# Nanobody designs against a bacterial Crp/Fnr family regulator

The target is a bacterial transcriptional regulator of the Crp/Fnr family.

Target sequence: MFQIATYENYPDGTVIFTEGSHGDWIYVVDEGSVEIFRTVNGKEIVVALMKEGEIFGEVAYITKGERTASARTVGDTVVGIIDRNFFDQEYNQLSDNFRMVLKTMASRLRAATDSLVKYQAGGDS

Starting nanobody, numbered sequentially along the chain: EVQLVESGGGLVQTGDSLRLSCAASGSTEPFIAMAWFRQAPGKQRELVARVLLAFFVFYADFAKVRFTISRDTAKQTVYLQMSSLRPEDTAVYYCAVRLNGIDYWGQGTQVTVSS

Predicted complex (target, then binder):
């Protein structure tokens, strides 16, 4: 099982991380909900809602890049921060071939998200 | 209705081991979370360990090395294996489960660790 290093309790509407920031901690929703969103021309576009037991923040870890979206709590929420050393050990035990598959999937998700938010922000902005 | 029955508590000596069990009943669906808490006299109840689904486990700092939480989903049972027990582990240990956003609590089992 993945080990949770610590829990964080957040009131409703708390921004956990912001798109473009440098961080690759991976979270799991323990209680409550977290929405994943992008901001385009001042408009917030929700791209996912993470429920209890669902992970988020993994894309920045897998791609070794910046946060591709922002995360904000919906209602009073408890998140678990997944132990980084444990996650690194699990990830590094994967074959190079499987890590390549995961990176491909993460890149595809980012590209699909970019297309979605561009469309919803009122066309080809 | 959800019912929780803890067992396995007792009086032991410093350095001993105990295994606590909590049988949950009253639901046909799996509980999203199962946990152990403890409350010493005059102190607030504190989380010892939690299992979320079948994939995530948390331990409080005092429990990370000495205690192991596990669950048997088929029996809807959660266990706490405690080793290297110390007098400061003396408390009532409570089982808790979550179903549909609601937390349910057992009656507790006393663990007493003598010098």
């Amino acid at each position: 099982m993945f080990q949770i290093a610590t829990y964080e309790n957040y009131p409703d509407g708390t921004v956990i991380f912001t798109e473009g920031s440098h961080g690759d901690w991976i979270y799991v929703v323990d209680e409550g909900s977290v929405e994943i969103f992008r901001t385009v021309n001042g408009k917030e576009i929700v791209v996912a809602l993470m429920k209890e037991g669902e992970i988020f923040g993994e894309v920045a870890y897998i791609t070794k890049g910046e946060r591709t979206a922002s995360a904000r709590t919906v209602g009073d929420t408890v998140v678990g921060i997944i132990d980084r050393n444990f996650f690194d050990q699990e990830y590094n035990q994967l074959s190079d071939n499987f890590r390549m598959v995961l990176k491909t999937m993460a890149s595809r998700l980012r590209a699909a998200t970019d297309s979605l938010v561009k469309y919803q922000a009122g066309g080809d902005s | 209705e959800v019912q929780l029955v803890e067992s396995g508590g007792g009086l032991v000596q410093t350095g001993d081991s105990l295994r606590l069990s909590c049988a949950a009943s009253g639901s046909t669906e799996p509980f999203i979370a199962m946990a152990w808490f403890r409350q010493a006299p005059g102190k607030q109840r504190e989380l010892v360990a939690r299992v979320l689904l079948a994939f995530f486990v948390f331990y409080a700092d005092f429990a990370k090395v000495r205690f192991t939480i596990s669950r048997d989903t088929a029996k809807q049972t959660v266990y706490l294996q405690m080793s290297s027990l110390r007098p400061e582990d003396t408390a009532v240990y409570y089982c808790a489960v979550r179903l549909n956003g609601i937390d349910y609590w057992g009656q507790g089992t006393q663990v007493t660790v003598s010098s």

The structures and binding changes described here are computational predictions, not experimental observations.

## 1. L53Q/F55Y

What happens when the starting nanobody, our first reference, takes L53Q/F55Y in CDR2? Predicted binding is essentially unchanged, and the reference stays.

Glutamine rests against the target's G53, as leucine did. Binder residue 55 hydrogen-bonds to target F2 backbone to backbone, which tyrosine can do as well as phenylalanine. Both positions seem to tolerate some added polarity.

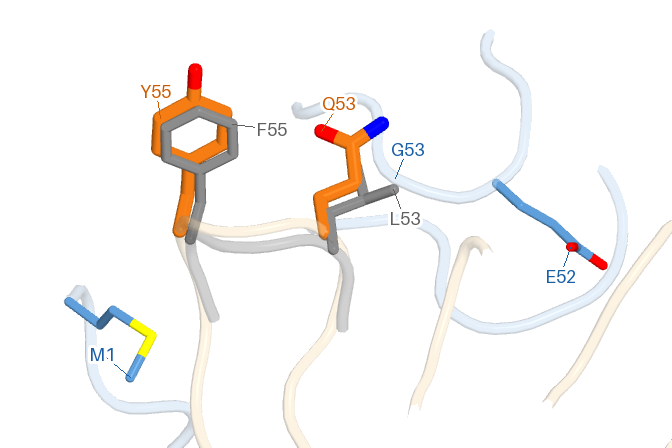
L53Q/F55Y near target M1, E52 and G53, with old side chains in gray, new ones in orange and target residues in blue. In every panel, a dashed line is a polar contact in that particular model; the text counts only contacts that most of the models share.

## 2. F56R/F58D

How does CDR2 respond to the charged pair F56R/F58D? It is predicted to destabilize the complex severely, and the design is dropped.

In the reference, binder F56 nestles among the target's F2, I4, V28, I55 and I82, while F58 lies against target I4, A5 and Y7. The variant has no reliable docked structure. Placing charges on such a hydrophobic surface probably costs them their hydration with little in return, though we cannot divide the blame between the two.

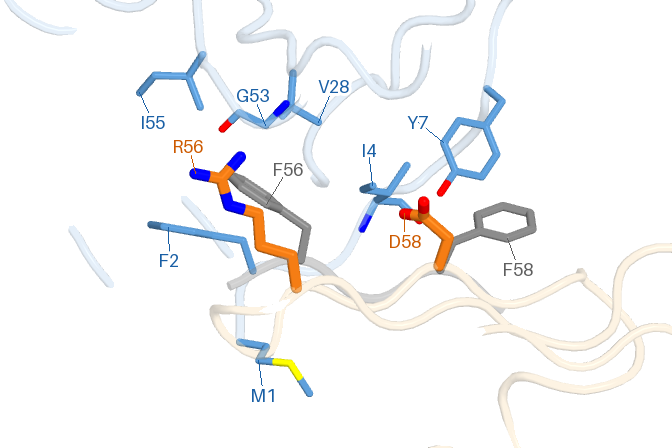
F56R/F58D laid onto the reference pose, near target F2, I4, Y7, V28 and I55.

## 3. F56L/R98E

What about F56L in CDR2 together with R98E in CDR3? Predicted binding is much weaker, so neither is kept.

Binder R98 normally forms a salt bridge with target E31 and a hydrogen bond to the backbone of target D30. Glutamate would bring a negative charge to that acidic patch, while leucine would fill less of the hydrophobic site than F56. Either could explain the result, but the model finds no dependable pose to inspect.

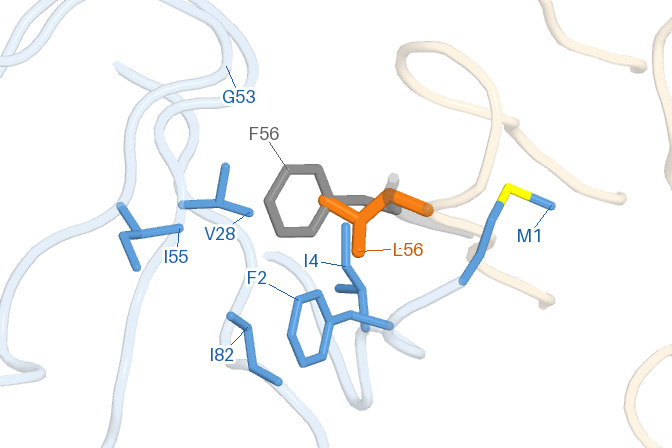
F56L laid onto the reference pose, among target F2, I4, V28, I55 and I82.

## 4. F55N/F58I/R98H

Where does the triple substitution F55N/F58I/R98H take us? It leads to far weaker predicted binding, and we keep the reference.

Again the binder cannot be placed with confidence. Asparagine could in principle preserve the backbone bond to target F2. However, isoleucine lacks the flat ring that met target I4, A5 and Y7, and histidine, shorter than arginine and mostly neutral, is an unlikely salt-bridge partner for target E31. Those two are plausible causes, but neither is isolated here.

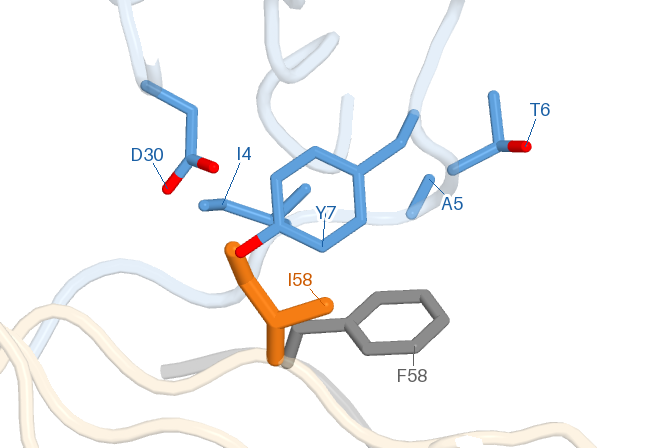
F58I laid onto the reference pose, beside target I4, A5, Y7 and D30.

## 5. I32S/D103H

What follows from I32S in CDR1 and D103H in CDR3? The pair is predicted to stabilize the complex, and this design becomes the reference.

Binder I32 merely leaned on target E52, whereas serine hydrogen-bonds to it. Binder D103 had no consistent partner, whereas histidine hydrogen-bonds to target E31. The binder's R98 also gains a salt bridge with E52. Offering hydrogen-bond donors and removing a negative charge both make sense opposite an acidic surface, although this design cannot tell us which substitution matters more.

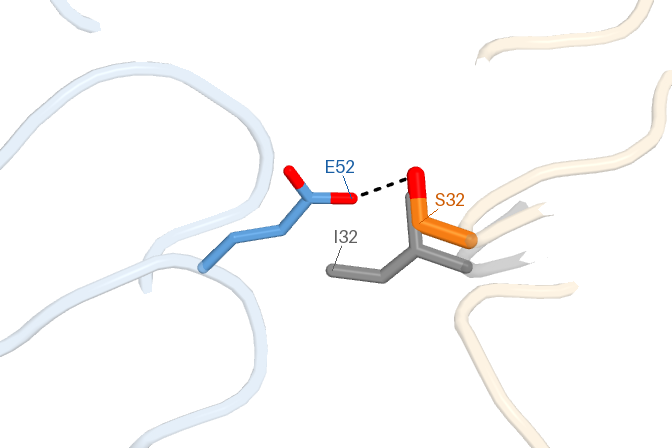
I32S beside target E52.

## 6. R50S

What does R50S do in CDR2? Predicted binding is stronger, and the substitution joins the reference.

Binder R50 touched target Y7 and formed a salt bridge with target D30. Serine gives up that bridge and hydrogen-bonds to Y7, while the binder's R98 now settles against D30. Perhaps the smaller residue relieves crowding and leaves R98 to serve the acidic patch. A salt bridge, then, is not automatically the best use of a position.

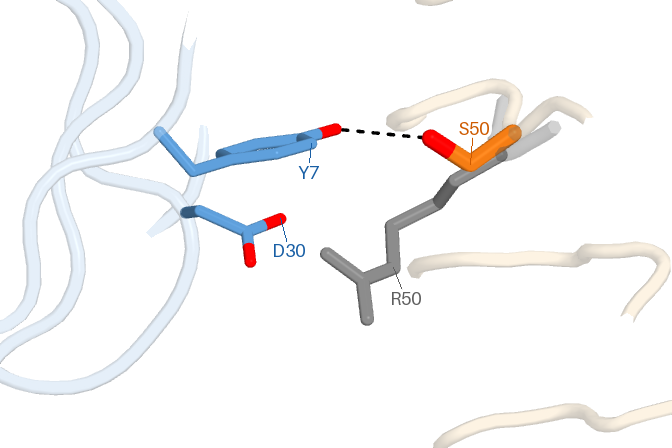
R50S with target Y7 and D30.

## 7. S32H/L52K/F56L

How does the complex fare with S32H/L52K/F56L? The predicted destabilization is large, and all three are discarded.

The binder shifts on the target. H32 hydrogen-bonds to target D30 instead of E52. K52 leaves target V28 and G53 for Y7 and a salt bridge with D30, and L56 reaches only I4 and V28 of the hydrophobic site. Binder S50 loses its bond to Y7, and R98 its bond to the D30 backbone. The new contacts apparently cannot repay what the shift costs.

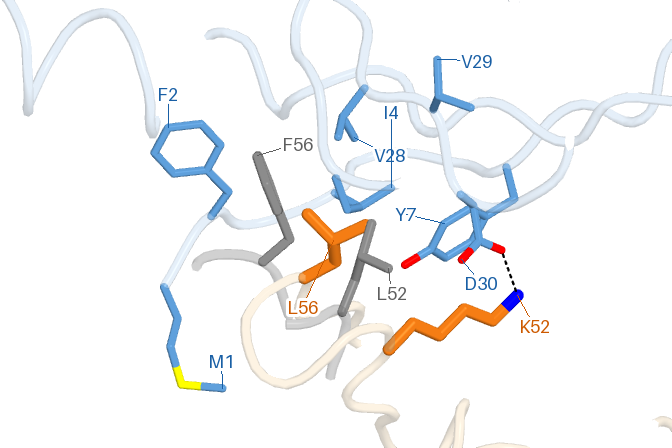
L52K and F56L, with target F2, I4, Y7, V28 and D30.

## 8. A54S/F58W

What comes of A54S/F58W, both in CDR2? Predicted binding is weaker, and the reference is retained.

Binder residue 54 only grazes target M1, whether alanine or serine. Tryptophan at 58 still meets target I4 and Y7 but loses the contact that phenylalanine made with A5. The larger ring may fit this surface less neatly, though a contribution from serine cannot be excluded.

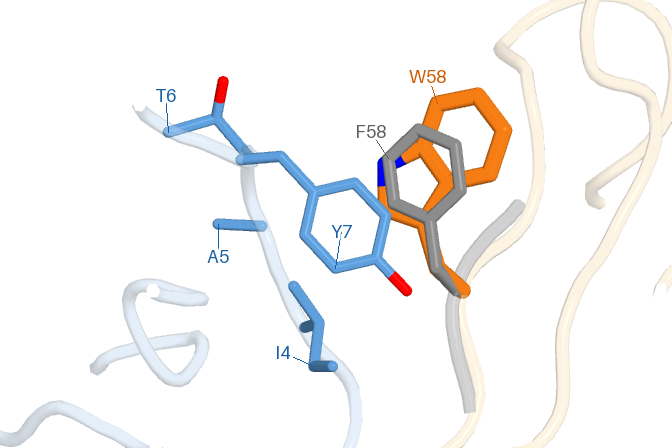
F58W against target I4, A5, T6 and Y7.

## 9. S50D/F56A

Suppose we make S50D/F56A: what changes? Binding is predicted to be much weaker, so the design is set aside.

Binder A56 touches only target I4, leaving most of the hydrophobic site unfilled. D50 preserves the hydrogen bond to target Y7 but sits close to the like charge of target D30. Elsewhere, binder R98 loses its salt bridge with E31. Both lost hydrophobic contact and repulsion probably contribute.

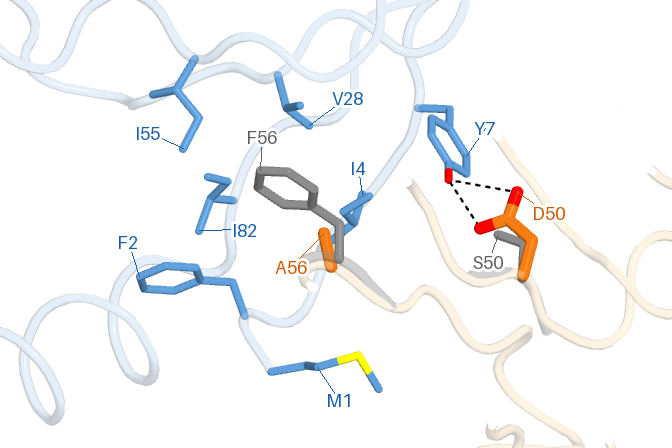
S50D/F56A, with target F2, I4, Y7, V28, I55 and I82.

## 10. V57F/G101Y

What is the effect of two added rings, V57F in CDR2 and G101Y in CDR3? They are predicted to destabilize the complex strongly and are not carried forward.

Binder F57 keeps valine's backbone bonds to target F2 and I4 and its contacts with M1 and Q3, and it now touches F2 more closely. Residue 101 still only brushes target E31. Nearby, binder L52 trades target G53 for D30, and S32 sits less snugly against E52. These small changes do not explain so large a loss.

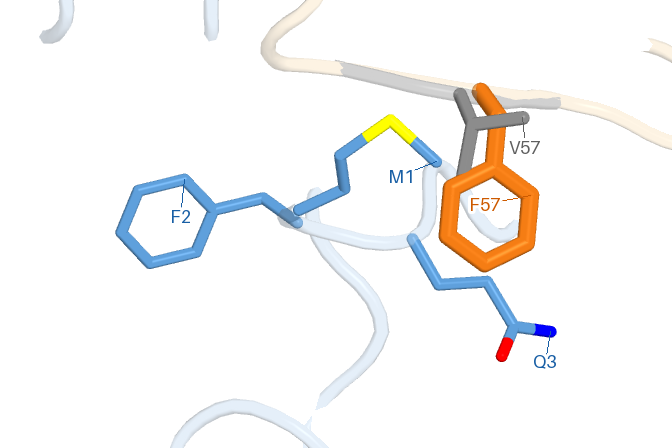
V57F beside target M1, F2 and Q3.

## 11. F56L

What does F56L do on its own? Predicted binding is far weaker, and phenylalanine stays.

No trustworthy pose emerges. Leucine is hydrophobic too, so the site formed by target F2, I4, V28, I55 and I82 seems to need the size and flat shape of the ring. This substitution alone could account for the losses in designs 3 and 7, which therefore say little about their other substitutions.

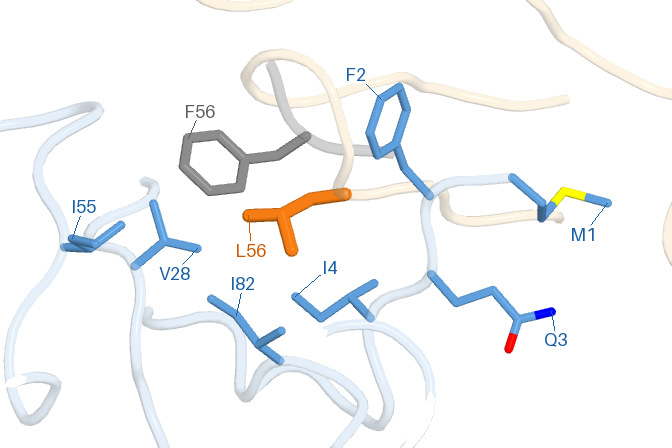
F56L among target F2, I4, V28, I55 and I82.

## 12. V51Y/F55H/F58Y

How do the CDR2 substitutions V51Y/F55H/F58Y play out? Together they are predicted to stabilize the complex, giving us a new reference.

Binder V51 scarcely reached target M1, but tyrosine lies against it. H55 maintains the backbone bond to target F2, and Y58 keeps the contacts with I4, A5 and Y7. Binder L52 gains target D30, both L52 and L53 leave target G53, and S32 loosens against E52 while keeping its hydrogen bond. The contact with M1 is an appealing explanation, but it is not tested separately.

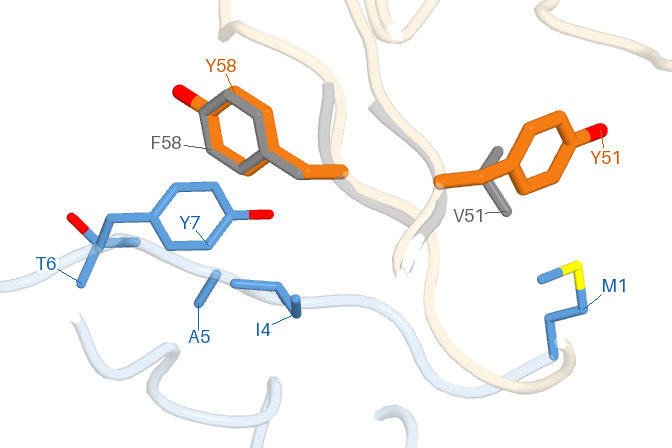
V51Y and F58Y, with target M1, I4, A5 and Y7.

## 13. S50R/R98Y

What if arginine changes places, through S50R/R98Y? A large destabilization is predicted, and the reference holds.

The variant yields no credible docking. In the reference, binder R98 forms salt bridges with target D30, E31 and E52 and bonds to the D30 backbone, a network that neutral tyrosine cannot reproduce. S50R also reverses the favorable substitution of design 6. Arginine at 50 evidently does not stand in for arginine at 98.

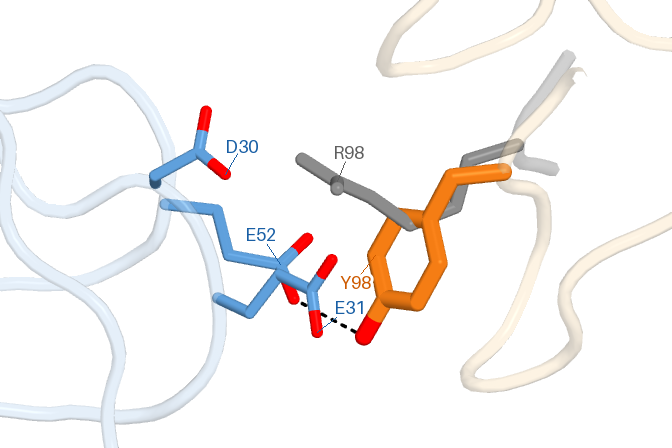
R98Y facing target D30, E31 and E52.

## 14. S32A

How does the single CDR1 substitution S32A turn out? It makes predicted binding much weaker, so serine is kept.

Binder S32 hydrogen-bonds to target E52, while alanine hardly reaches it. The two side chains differ only by a hydroxyl, which strongly suggests that this bond matters. It also supports a role for I32S in the gain of design 5.

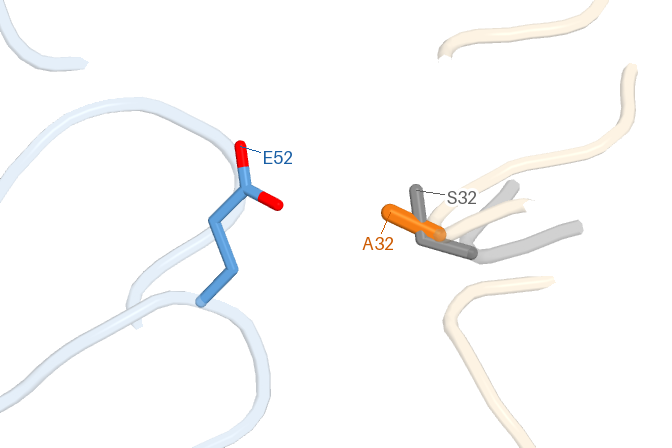
S32A beside target E52.

## 15. L52W

What happens with L52W in CDR2? The complex is predicted to be greatly destabilized, and leucine remains.

Binder L52 fits against target V28 and D30, and with tryptophan the model cannot settle on a pose. The bulky ring probably has too little room here, and may disturb neighboring contacts.

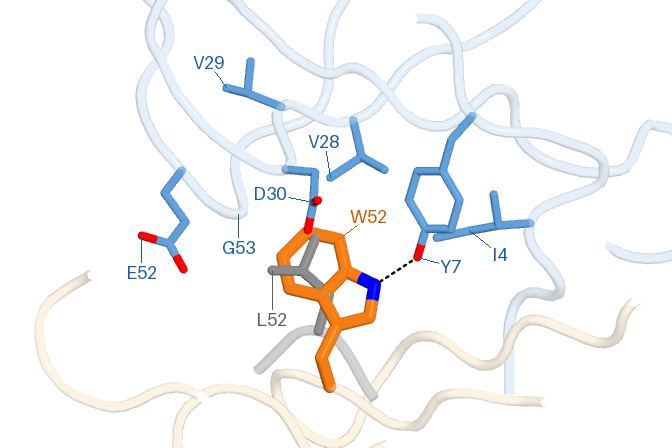
L52W near target Y7, V28, D30 and G53.

## 16. F56Y/Y58I/R98N

What should we expect from F56Y/Y58I/R98N? Predicted binding is far weaker, and none of them is adopted.

With no reliable structure, we can only reason from the reference. Binder Y56 would bring a hydroxyl into the hydrophobic site around target I55 and I82. I58 would remove the ring beside target Y7, and N98 would remove the charge facing the acidic patch. Any of these could be responsible.

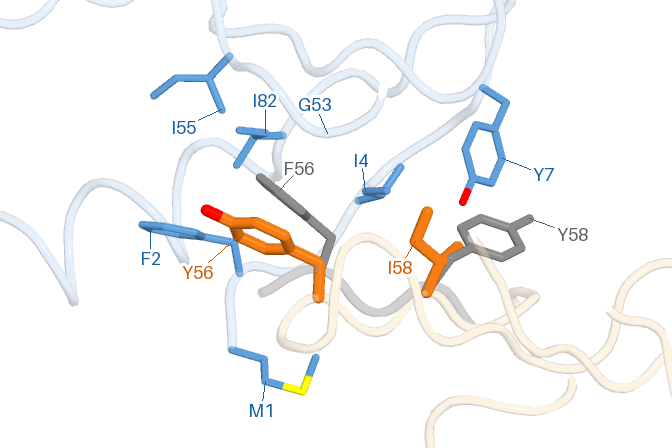
F56Y and Y58I laid onto the reference pose, with target F2, I4, Y7, I55 and I82.

## 17. Y58F

What does the reversion Y58F do? Predicted binding stays about the same, and the reference keeps its tyrosine.

Either ring lies against target I4, A5 and Y7, so the hydroxyl appears dispensable. The gain in design 12 therefore probably comes from V51Y, F55H or both.

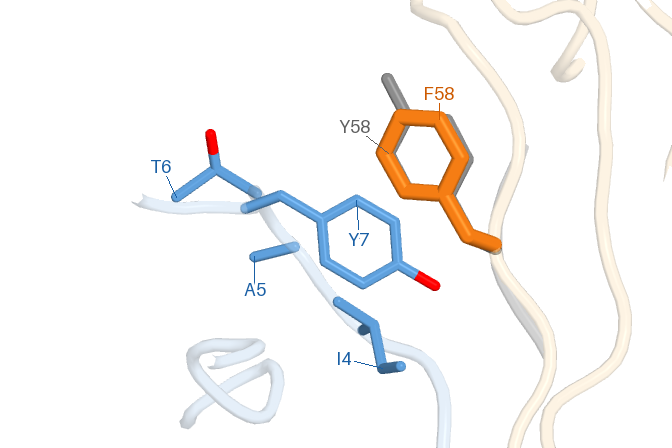
Y58F against target I4, A5, T6 and Y7.

## What this target wants from a binder

The best design overall is design 12, which carries I32S/R50S/V51Y/F55H/F58Y/D103H. Its modelled interface is confident, and its predicted binding is much stronger than that of the starting nanobody.

Final sequence: EVQLVESGGGLVQTGDSLRLSCAASGSTEPFSAMAWFRQAPGKQRELVASYLLAHFVYYADFAKVRFTISRDTAKQTVYLQMSSLRPEDTAVYYCAVRLNGIHYWGQGTQVTVSS

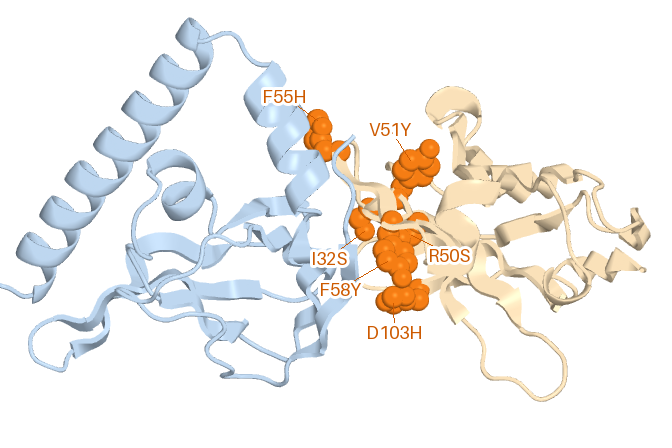
The whole final complex, with the target in pale blue, the binder in pale orange and the side chains that differ from the start as orange spheres.

On the target's hydrophobic surface, the predictions favor side chains of closely matched shape. The binder should have phenylalanine at 56, for the site around target F2, I4, V28, I55 and I82, and phenylalanine or tyrosine at 58. Leucine at 52 is preferred to tryptophan. Binder residues 55 and 57 hold the target's N-terminal segment through backbone hydrogen bonds, with several side chains accepted at 55 and valine the safer choice at 57. Y51, against target M1, is favored in combination with H55.

At the acidic patch of target D30, E31 and E52, the predictions favor arginine at binder position 98 and serine at 32, with H103 as a further partner for E31. At binder position 50, serine bonding to target Y7 is preferred to arginine.

They argue against shrinking F56, enlarging L52 to tryptophan or removing the S32 hydroxyl. Replacing R98, putting an acid near target D30, or placing a charge, isoleucine or tryptophan at 58 also looks unfavorable, though those substitutions are seen only in combination with others.